# A walk through substitutions in a minibinder for an AAA domain-containing protein

The starting design was a 63-residue minibinder that laid two helices against an AAA domain-containing protein from Micrococcales.

Target sequence: MNEPRQPDGALILISAPPGTGKSTVLPHMISLARGRAVVADIDEVLEHGTLLGVKVADRSAAAIWPAYDRLWERITSFVTRSGFDMVLFAQVLDKHPAPGAGTVIGWEIDDDVRDIRLQNRQESKATIADARLDAIALRKLLPRSSIIYTSRAETPERCADALWRAVEPHLQSK

Starting binder sequence: MSEKLSMEEITEKLQKLIQKIIKIDRKYDKKFDEILKENGNNLTPEEKQELRKKLMDEFLDEI

Predicted structure:
Amino acid sequence: MNEPRQPDGALILISAPPGTGKSTVLPHMISLARGRAVVADIDEVLEHGTLLGVKVADRSAAAIWPAYDRLWERITSFVTRSGFDMVLFAQVLDKHPAPGAGTVIGWEIDDDVRDIRLQNRQESKATIADARLDAIALRKLLPRSSIIYTSRAETPERCADALWRAVEPHLQSK
Amino acid sequence: MSEKLSMEEITEKLQKLIQKIIKIDRKYDKKFDEILKENGNNLTPEEKQELRKKLMDEFLDEI
Repeated sequence: MNEPRQPDGALILISAPPGTGKSTVLPHMISLARGRAVVADIDEVLEHGTLLGVKVADRSAAAIWPAYDRLWERITSFVTRSGFDMVLFAQVLDKHPAPGAGTVIGWEIDDDVRDIRLQNRQESKATIADARLDAIALRKLLPRSSIIYTSRAETPERCADALWRAVEPHLQSK
Repeated sequence: MSEKLSMEEITEKLQKLIQKIIKIDRKYDKKFDEILKENGNNLTPEEKQELRKKLMDEFLDEI
């Protein structure tokens, strides 16, 4: 009797504009996952937010977004075909086609908090404005029940807790 | 018979893949700049975008 084919793992995207806090929350999400899922950030393949010399978050990079999505489709397929669930922090979907079929959870913070974080990273006014447009697009694309809001009072740990509670029902692993 | 990867093994392989991607991106970023220089920096914004699309396809083929 041949072994049954292992089912692919689930892909869960946490979609948020730049400056929402993905890198700060990521280590806490890895800890909460405790080996039940691979947790990654779409920006992990970038140096200084750039690919082929352009900032991926800028709308001026729109020409490379389809290929960037294909890159992440390959990376996510590598993980999920191995039978592991994957949680991926990603950009707002209308700028990037999803890297395959998956569950999408939105992550929202206050606009002024995001502005300040991007300013502290010395991002341009255009990038900050584009991130606000991304936040608007996120709210149009996803039902409110799929969007997790975290206030400025939340610690990175509590943000991770809220996001993980939203992710956990979608995992194939128990 | 193939063995199923452990979580530790898939994580290690993913990290190696990410480092490979970063290295190849540096190569293609340099290649983009060399092509601009060889064309006397005369490419329009639309031509630069098309060049990036081409190089991104080559980049993906290399990974």

The binder's first helix ran from target Phe84 and Phe78, past Ile75 and Val45, to a loop containing Leu51 and Leu52. Its second helix met that same loop and the helical face bearing target Ala67 and Leu71. The contact was largely hydrophobic, supplemented by backbone hydrogen bonds and a salt bridge from binder Arg26 to target Glu47.

All structures and effects described here were computed, and none was confirmed by experiment. Each substitution was made in the binder and compared with the running best, initially the starting design.

## R52S

Binder Arg52, in the second helix, hydrogen-bonded to the backbone of target Leu52 and lay against Val54. Once it became serine, the binder was predicted to bind more loosely. The model gave no reliable placement from which to read new contacts, but serine was probably too short to replace arginine's reach. Arg52 stayed.

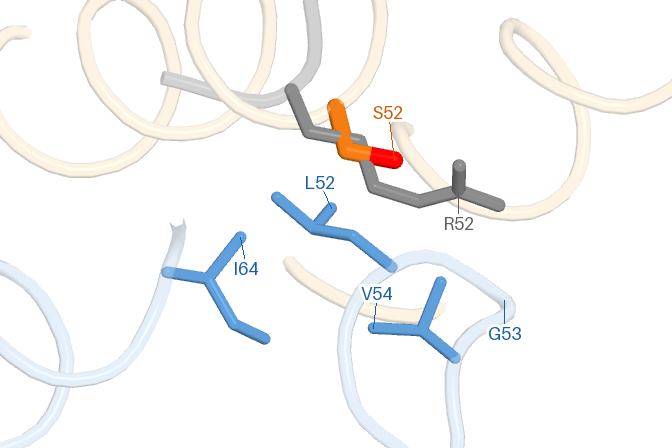
R52S near target Leu52, Gly53, Val54 and Ile64, with the old side chain gray, the new one orange and target residues blue. Each close-up shows one of several predicted models, with close polar atoms joined by dashes; the text counts only contacts that most of the models share.

## M7Y

Binder Met7, early in the first helix, touched target Gly35, Ala37, Val38 and Phe84. The M7Y variant's predicted affinity was higher than that of the running best. Tyrosine kept those contacts, reached Arg34 and hydrogen-bonded to the Ala37 backbone. Binder Ile10 also gained target Ser82, while binder Gln49 lost target Ala63. The added contacts may have helped in this particular background, and M7Y was carried forward.

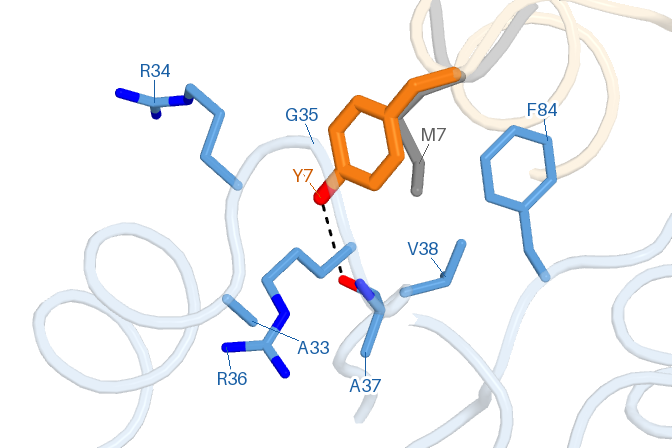
M7Y beside target Arg34, Gly35, Ala37, Val38 and Phe84.

## L60E

Binder Leu60, late in the second helix, rested on target Ala67 and Leu71, and its backbone hydrogen-bonded to Arg74. For L60E, computed binding was weaker. Glutamate kept Ala67 and the backbone bond and formed a salt bridge with target Arg70, but lost Leu71. Binder Tyr7 also lost some packing. The charge pair apparently could not repay the lost hydrophobic contact, and the variant was dropped.

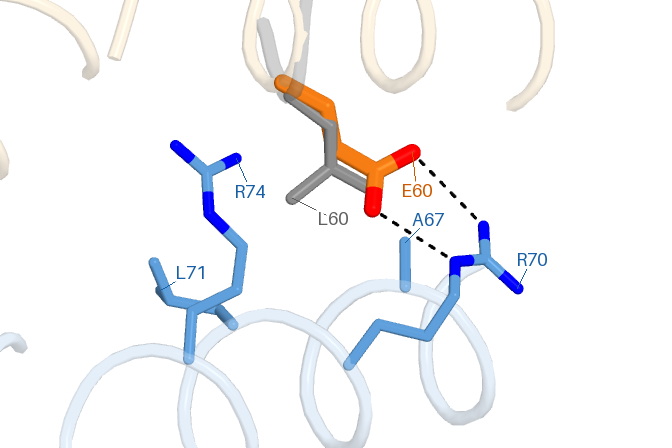
L60E facing target Ala67, Arg70, Leu71 and Arg74.

## K13L

Binder Lys13, in the first helix, leaned on target Phe78. Putting leucine there left predicted binding as it was. Leucine touched the same ring, suggesting that lysine's hydrocarbon stem already supplied adequate packing. Lys13 was retained.

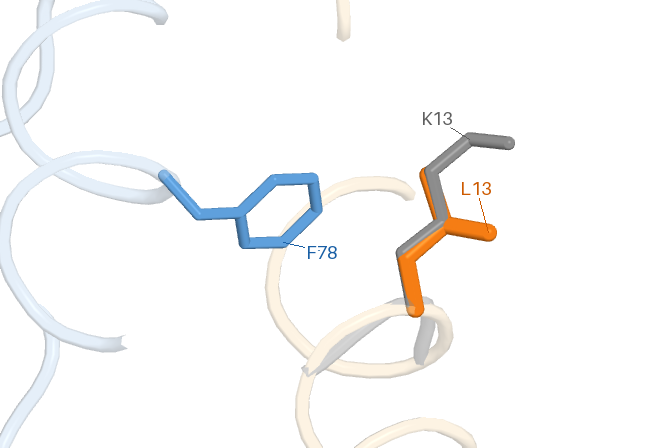
K13L next to target Phe78.

## K13M

Methionine was tried in place of the same lysine against target Phe78. K13M, compared with the running best, was predicted to preserve affinity. The ring contact persisted, and binder Gln49 regained target Ala63. With lysine, leucine and methionine performing alike, charge seemed unimportant here, and the running best stood.

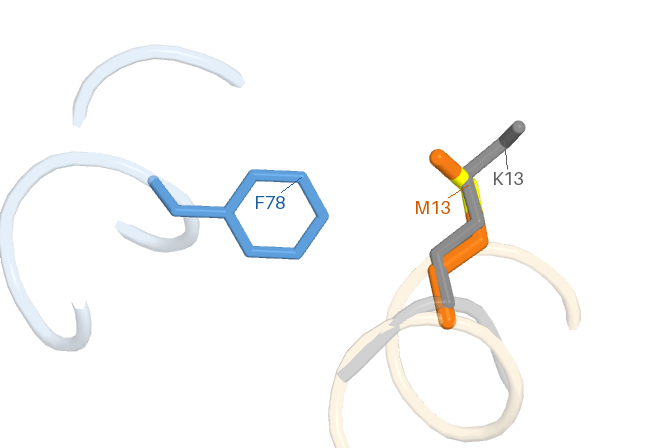
K13M next to target Phe78.

## L5H

Binder Leu5, in the loop before the first helix, only grazed target Ser82 and Phe84. After L5H, the binder was expected to bind as before. Histidine just brushed Phe84, so the position was probably too peripheral to matter. New contacts elsewhere, including a salt bridge from binder Asp57 to target Arg70, brought no net benefit. The substitution was not kept.

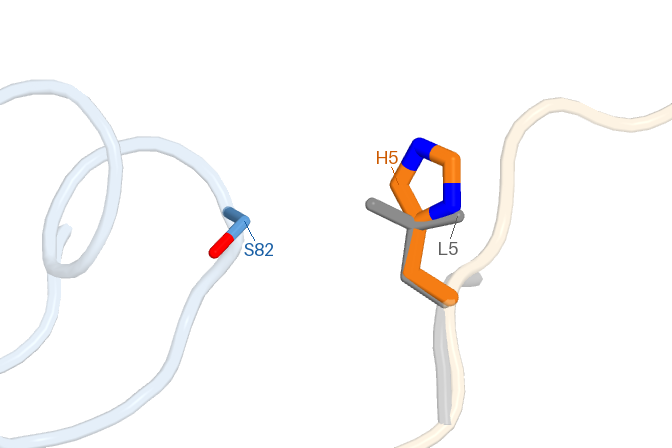
L5H near target Ser82.

## I22V

Binder Ile22, midway along the first helix, packed against target Val45 and Glu47. With valine in its place, the modelled binder held the target more loosely. Both contacts survived and others appeared elsewhere, so the contacts did not explain the decline. Valine has one carbon fewer and may have filled the space less snugly. Ile22 remained.

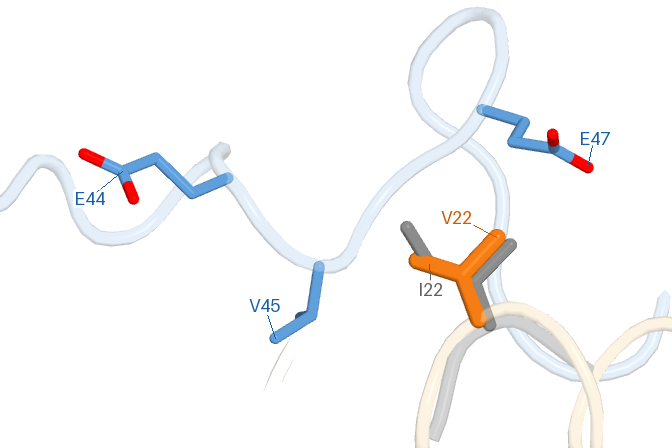
I22V against target Glu44, Val45 and Glu47.

## Y28E

Binder Tyr28, further along the first helix, lay against target Leu52. The Y28E variant's predicted affinity was far lower than that of the running best. Glutamate still touched Leu52, but a carboxylate is a poor cover for a hydrophobic side chain and is costly to shield from water. That mismatch was a plausible cause, and the variant was discarded.

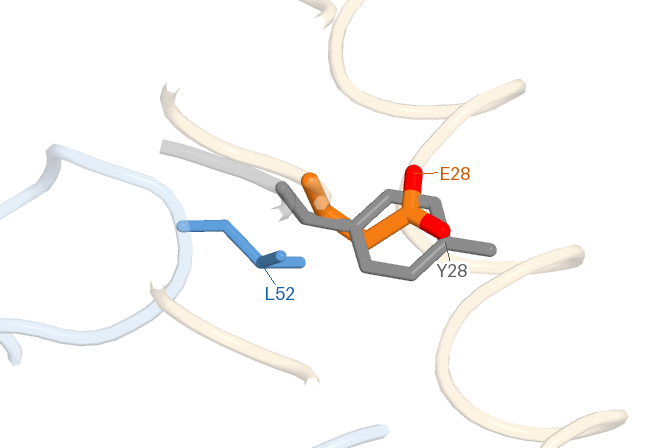
Y28E beside target Leu52.

## L60G

This substitution put glycine in place of binder Leu60, which sat on target Ala67 and Leu71. For L60G, computed binding was much weaker, and the model could not settle on a dependable pose. Glycine offers no side chain for packing and tends to destabilize helices, either of which could have contributed. It was not adopted.

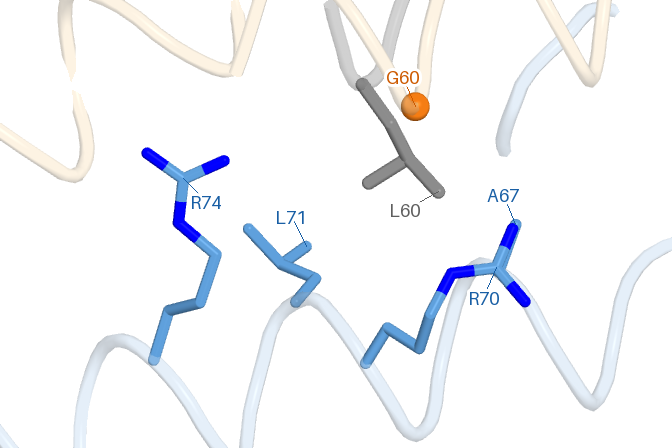
L60G facing target Ala67, Arg70, Leu71 and Arg74.

## K4R

Binder Lys4, in the opening loop, made only glancing contact with target Gln6. Changing it to arginine left predicted binding essentially unaltered. Arginine skimmed target Gln6, Ser82, Gly83 and Phe84, presumably too lightly to add anything. Lys4 stayed.

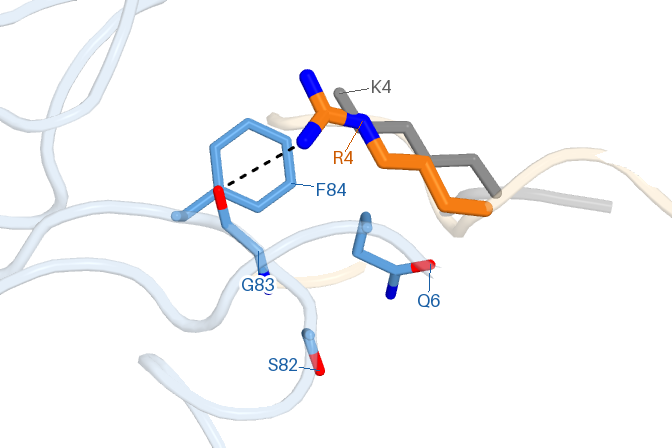
K4R near target Gln6, Ser82, Gly83 and Phe84.

## L60V

Valine was next to replace binder Leu60 over target Ala67 and Leu71. L60V, compared with the running best, was predicted to enhance affinity. Valine preserved both contacts and the backbone bond to Arg74.

Elsewhere, binder Asp29 left the target Gly53 backbone and took over from binder Asp25 in bonding to the Leu52 backbone. Binder Phe32 gained target Leu52, and binder Gln49 regained target Ala63. A smaller hydrophobic side chain may have let the helices settle better while retaining the packing that glutamate lost and glycine could not supply. L60V joined M7Y in the running best.

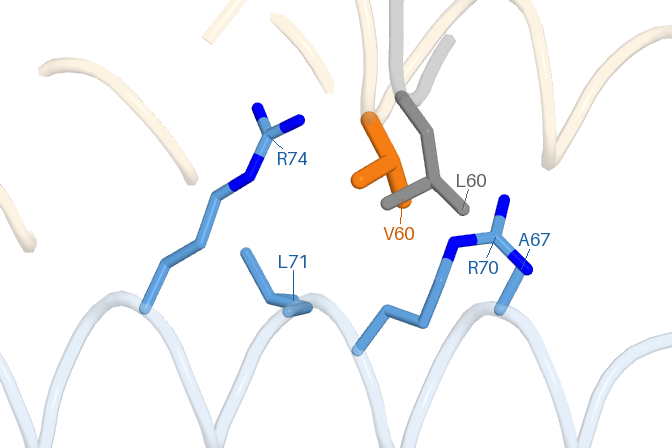
L60V facing target Ala67, Arg70, Leu71 and Arg74.

## L14Y

Binder Leu14, in the first helix, touched only target Val79. After L14Y, the binder was expected to bind more tightly. Tyrosine spread across target Val38, Glu44, Ile75, Val79 and Met86 and hydrogen-bonded to Glu44. Binder Leu17 and Ile18 also gained packing on the target's Ile75 helix, although binder Ile22 lost target Glu47. The ring probably filled a hydrophobic hollow that leucine had underused, with the hydroxyl suiting its acidic edge. L14Y was carried forward.

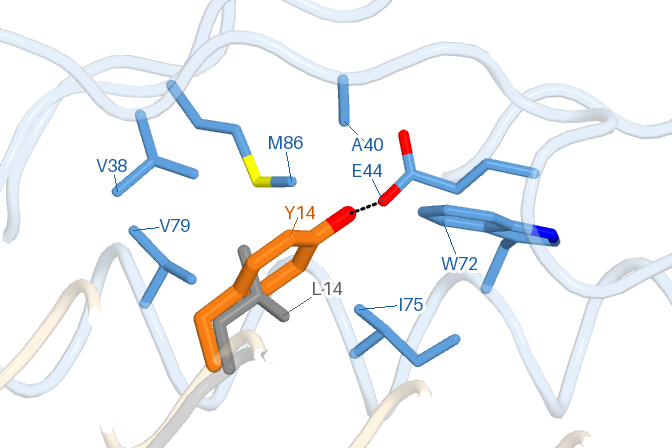
L14Y among target Val38, Glu44, Ile75, Val79 and Met86.

## S6D

Binder Ser6, just before the first helix, scarcely met target Phe84. With aspartate there, the modelled binder held the target as before. The contact stayed marginal, so the new charge likely had little to act on. Binder Ile22 regained target Glu47, but the variant was not kept.

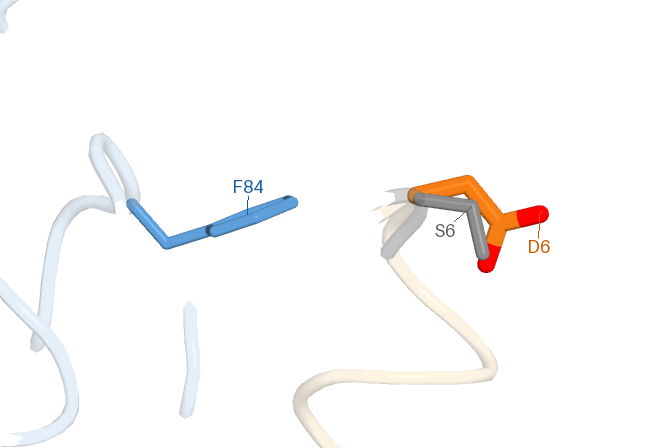
S6D near target Phe84.

## E3R

Binder Glu3, in the opening loop, had no persistent contact with the target. The E3R variant's predicted affinity was about the same as that of the running best. Arginine found no lasting partner either, which probably explained why reversing the charge mattered so little. Binder Ile22 again touched target Glu47, and Glu3 was retained.

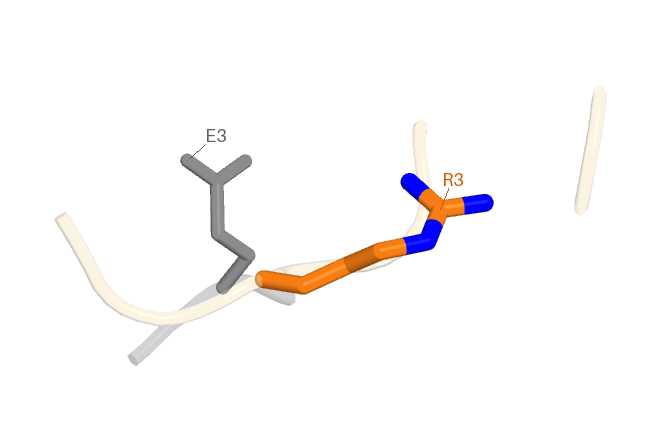
E3R, with no target residue close enough to be drawn.

## Y7M

Binder Tyr7 now packed along target Arg34 through Ala37 and against Phe84, still bonding to the Ala37 backbone. For Y7M, a return to the original residue, computed binding was steady. Methionine gave up Arg34 and the hydrogen bond but reached Val38. Binder Leu5 gained target Phe84 and binder Ile22 regained target Glu47, while binder Ile10 lost target Ser82.

Tyrosine's earlier advantage was therefore no longer evident, perhaps because L60V and L14Y had made the interface less reliant on this position. Tyr7 nevertheless stayed.

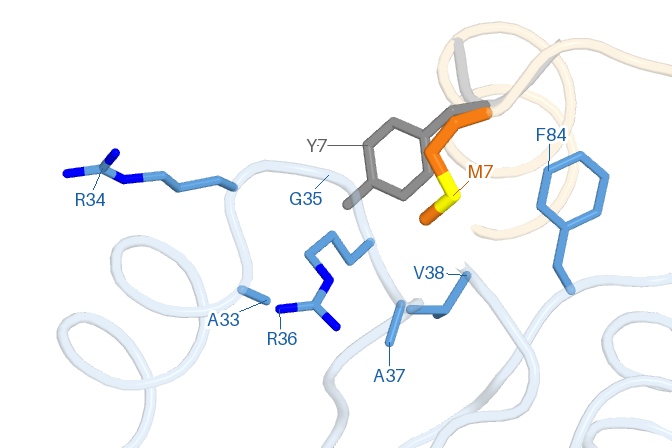
Y7M beside target Arg34, Gly35, Arg36, Ala37, Val38 and Phe84.

## Y7K

Lysine then replaced binder Tyr7 on the same patch around target Ala37 and Phe84. This substitution left predicted binding about where it was. Lysine touched only target Gly35, and the shifts elsewhere matched those of Y7M. That so much contact could go without a penalty supported the idea that this position had become permissive. The running best was unchanged.

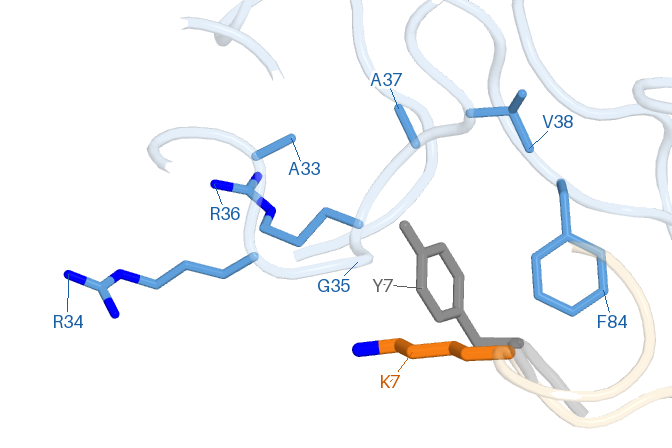
Y7K beside target Arg34, Gly35, Arg36, Ala37, Val38 and Phe84.

## L17F

Binder Leu17, in the first helix, rested on target Ile75 and Phe78. L17F, compared with the running best, was predicted to maintain affinity. Phenylalanine met the same partners. The backbone of binder Ile63 gained a hydrogen bond to target Arg74, while binder Ile10 lost target Phe78. The larger ring seemed to redistribute contact without improving it, so Leu17 remained.

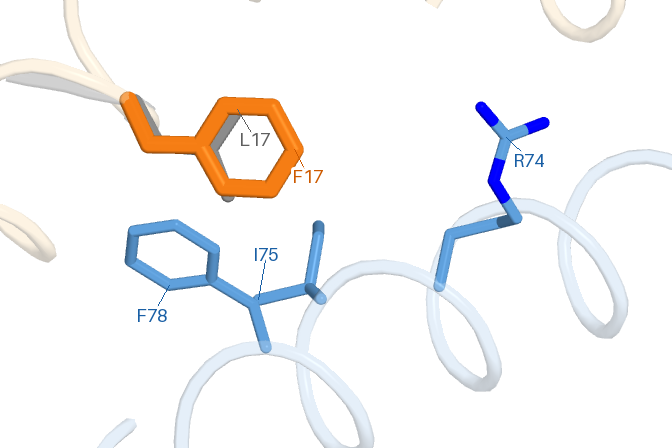
L17F against target Arg74, Ile75 and Phe78.

## F32I

Binder Phe32, late in the first helix, packed against target Leu52. After F32I, the binder was expected to bind more loosely. Isoleucine still touched Leu52, but binder Arg52 lost its packing there, and binder Tyr14 lost its packing on target Glu44. Binder Asp25 regained its bond to the target Leu52 backbone but came close to the similarly charged Glu47. Removing the ring may have shifted the helix into a poorer fit, and Phe32 was kept.

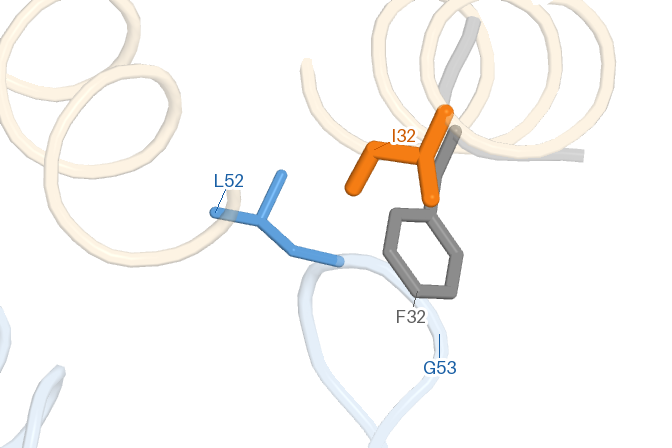
F32I beside target Leu52 and Gly53.

## The resulting design

The overall best carried M7Y+L14Y+L60V. It was predicted to bind far better than the starting design, and its interface was modelled with confidence.

Final binder sequence: MSEKLSYEEITEKYQKLIQKIIKIDRKYDKKFDEILKENGNNLTPEEKQELRKKLMDEFVDEI

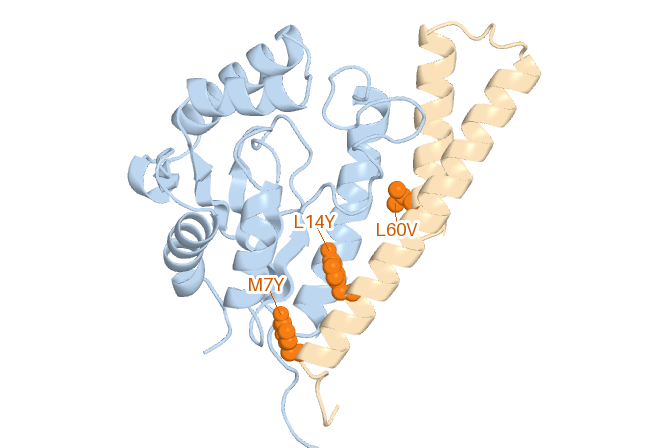
The final complex, with the target pale blue, the binder pale orange and the side chains that differ from the start as orange spheres.

## What this target wants from a binder

The predictions favor hydrophobic coverage along the target helix bearing Ala67, Leu71, Ile75 and Phe78, with polar groups placed at its margins. Binder position 14 suited tyrosine, which spanned the surface around target Val38, Ile75 and Met86 and bonded to Glu44. Position 60 suited a compact hydrophobic residue, with valine ahead of leucine. At position 22, isoleucine was preferred to valine against target Val45. Binder Ile10, Ile18, Ile21, Met56 and Phe59 supplied further packing, though their importance went untested.

Around target Leu52, the predictions favor aromatic residues at binder positions 28 and 32 and a long hydrogen-bond donor, arginine, at 52. Tyr28 was no longer among the final design's contacts, so its role may be partly indirect.

The changes to avoid, by these predictions, are glutamate at binder position 28 or 60, glycine at 60, and the smaller side chains tried at 22, 32 and 52. Positions 3 to 6, 13 and 17 tolerated the substitutions tried, and tyrosine at 7 helped early but later appeared dispensable.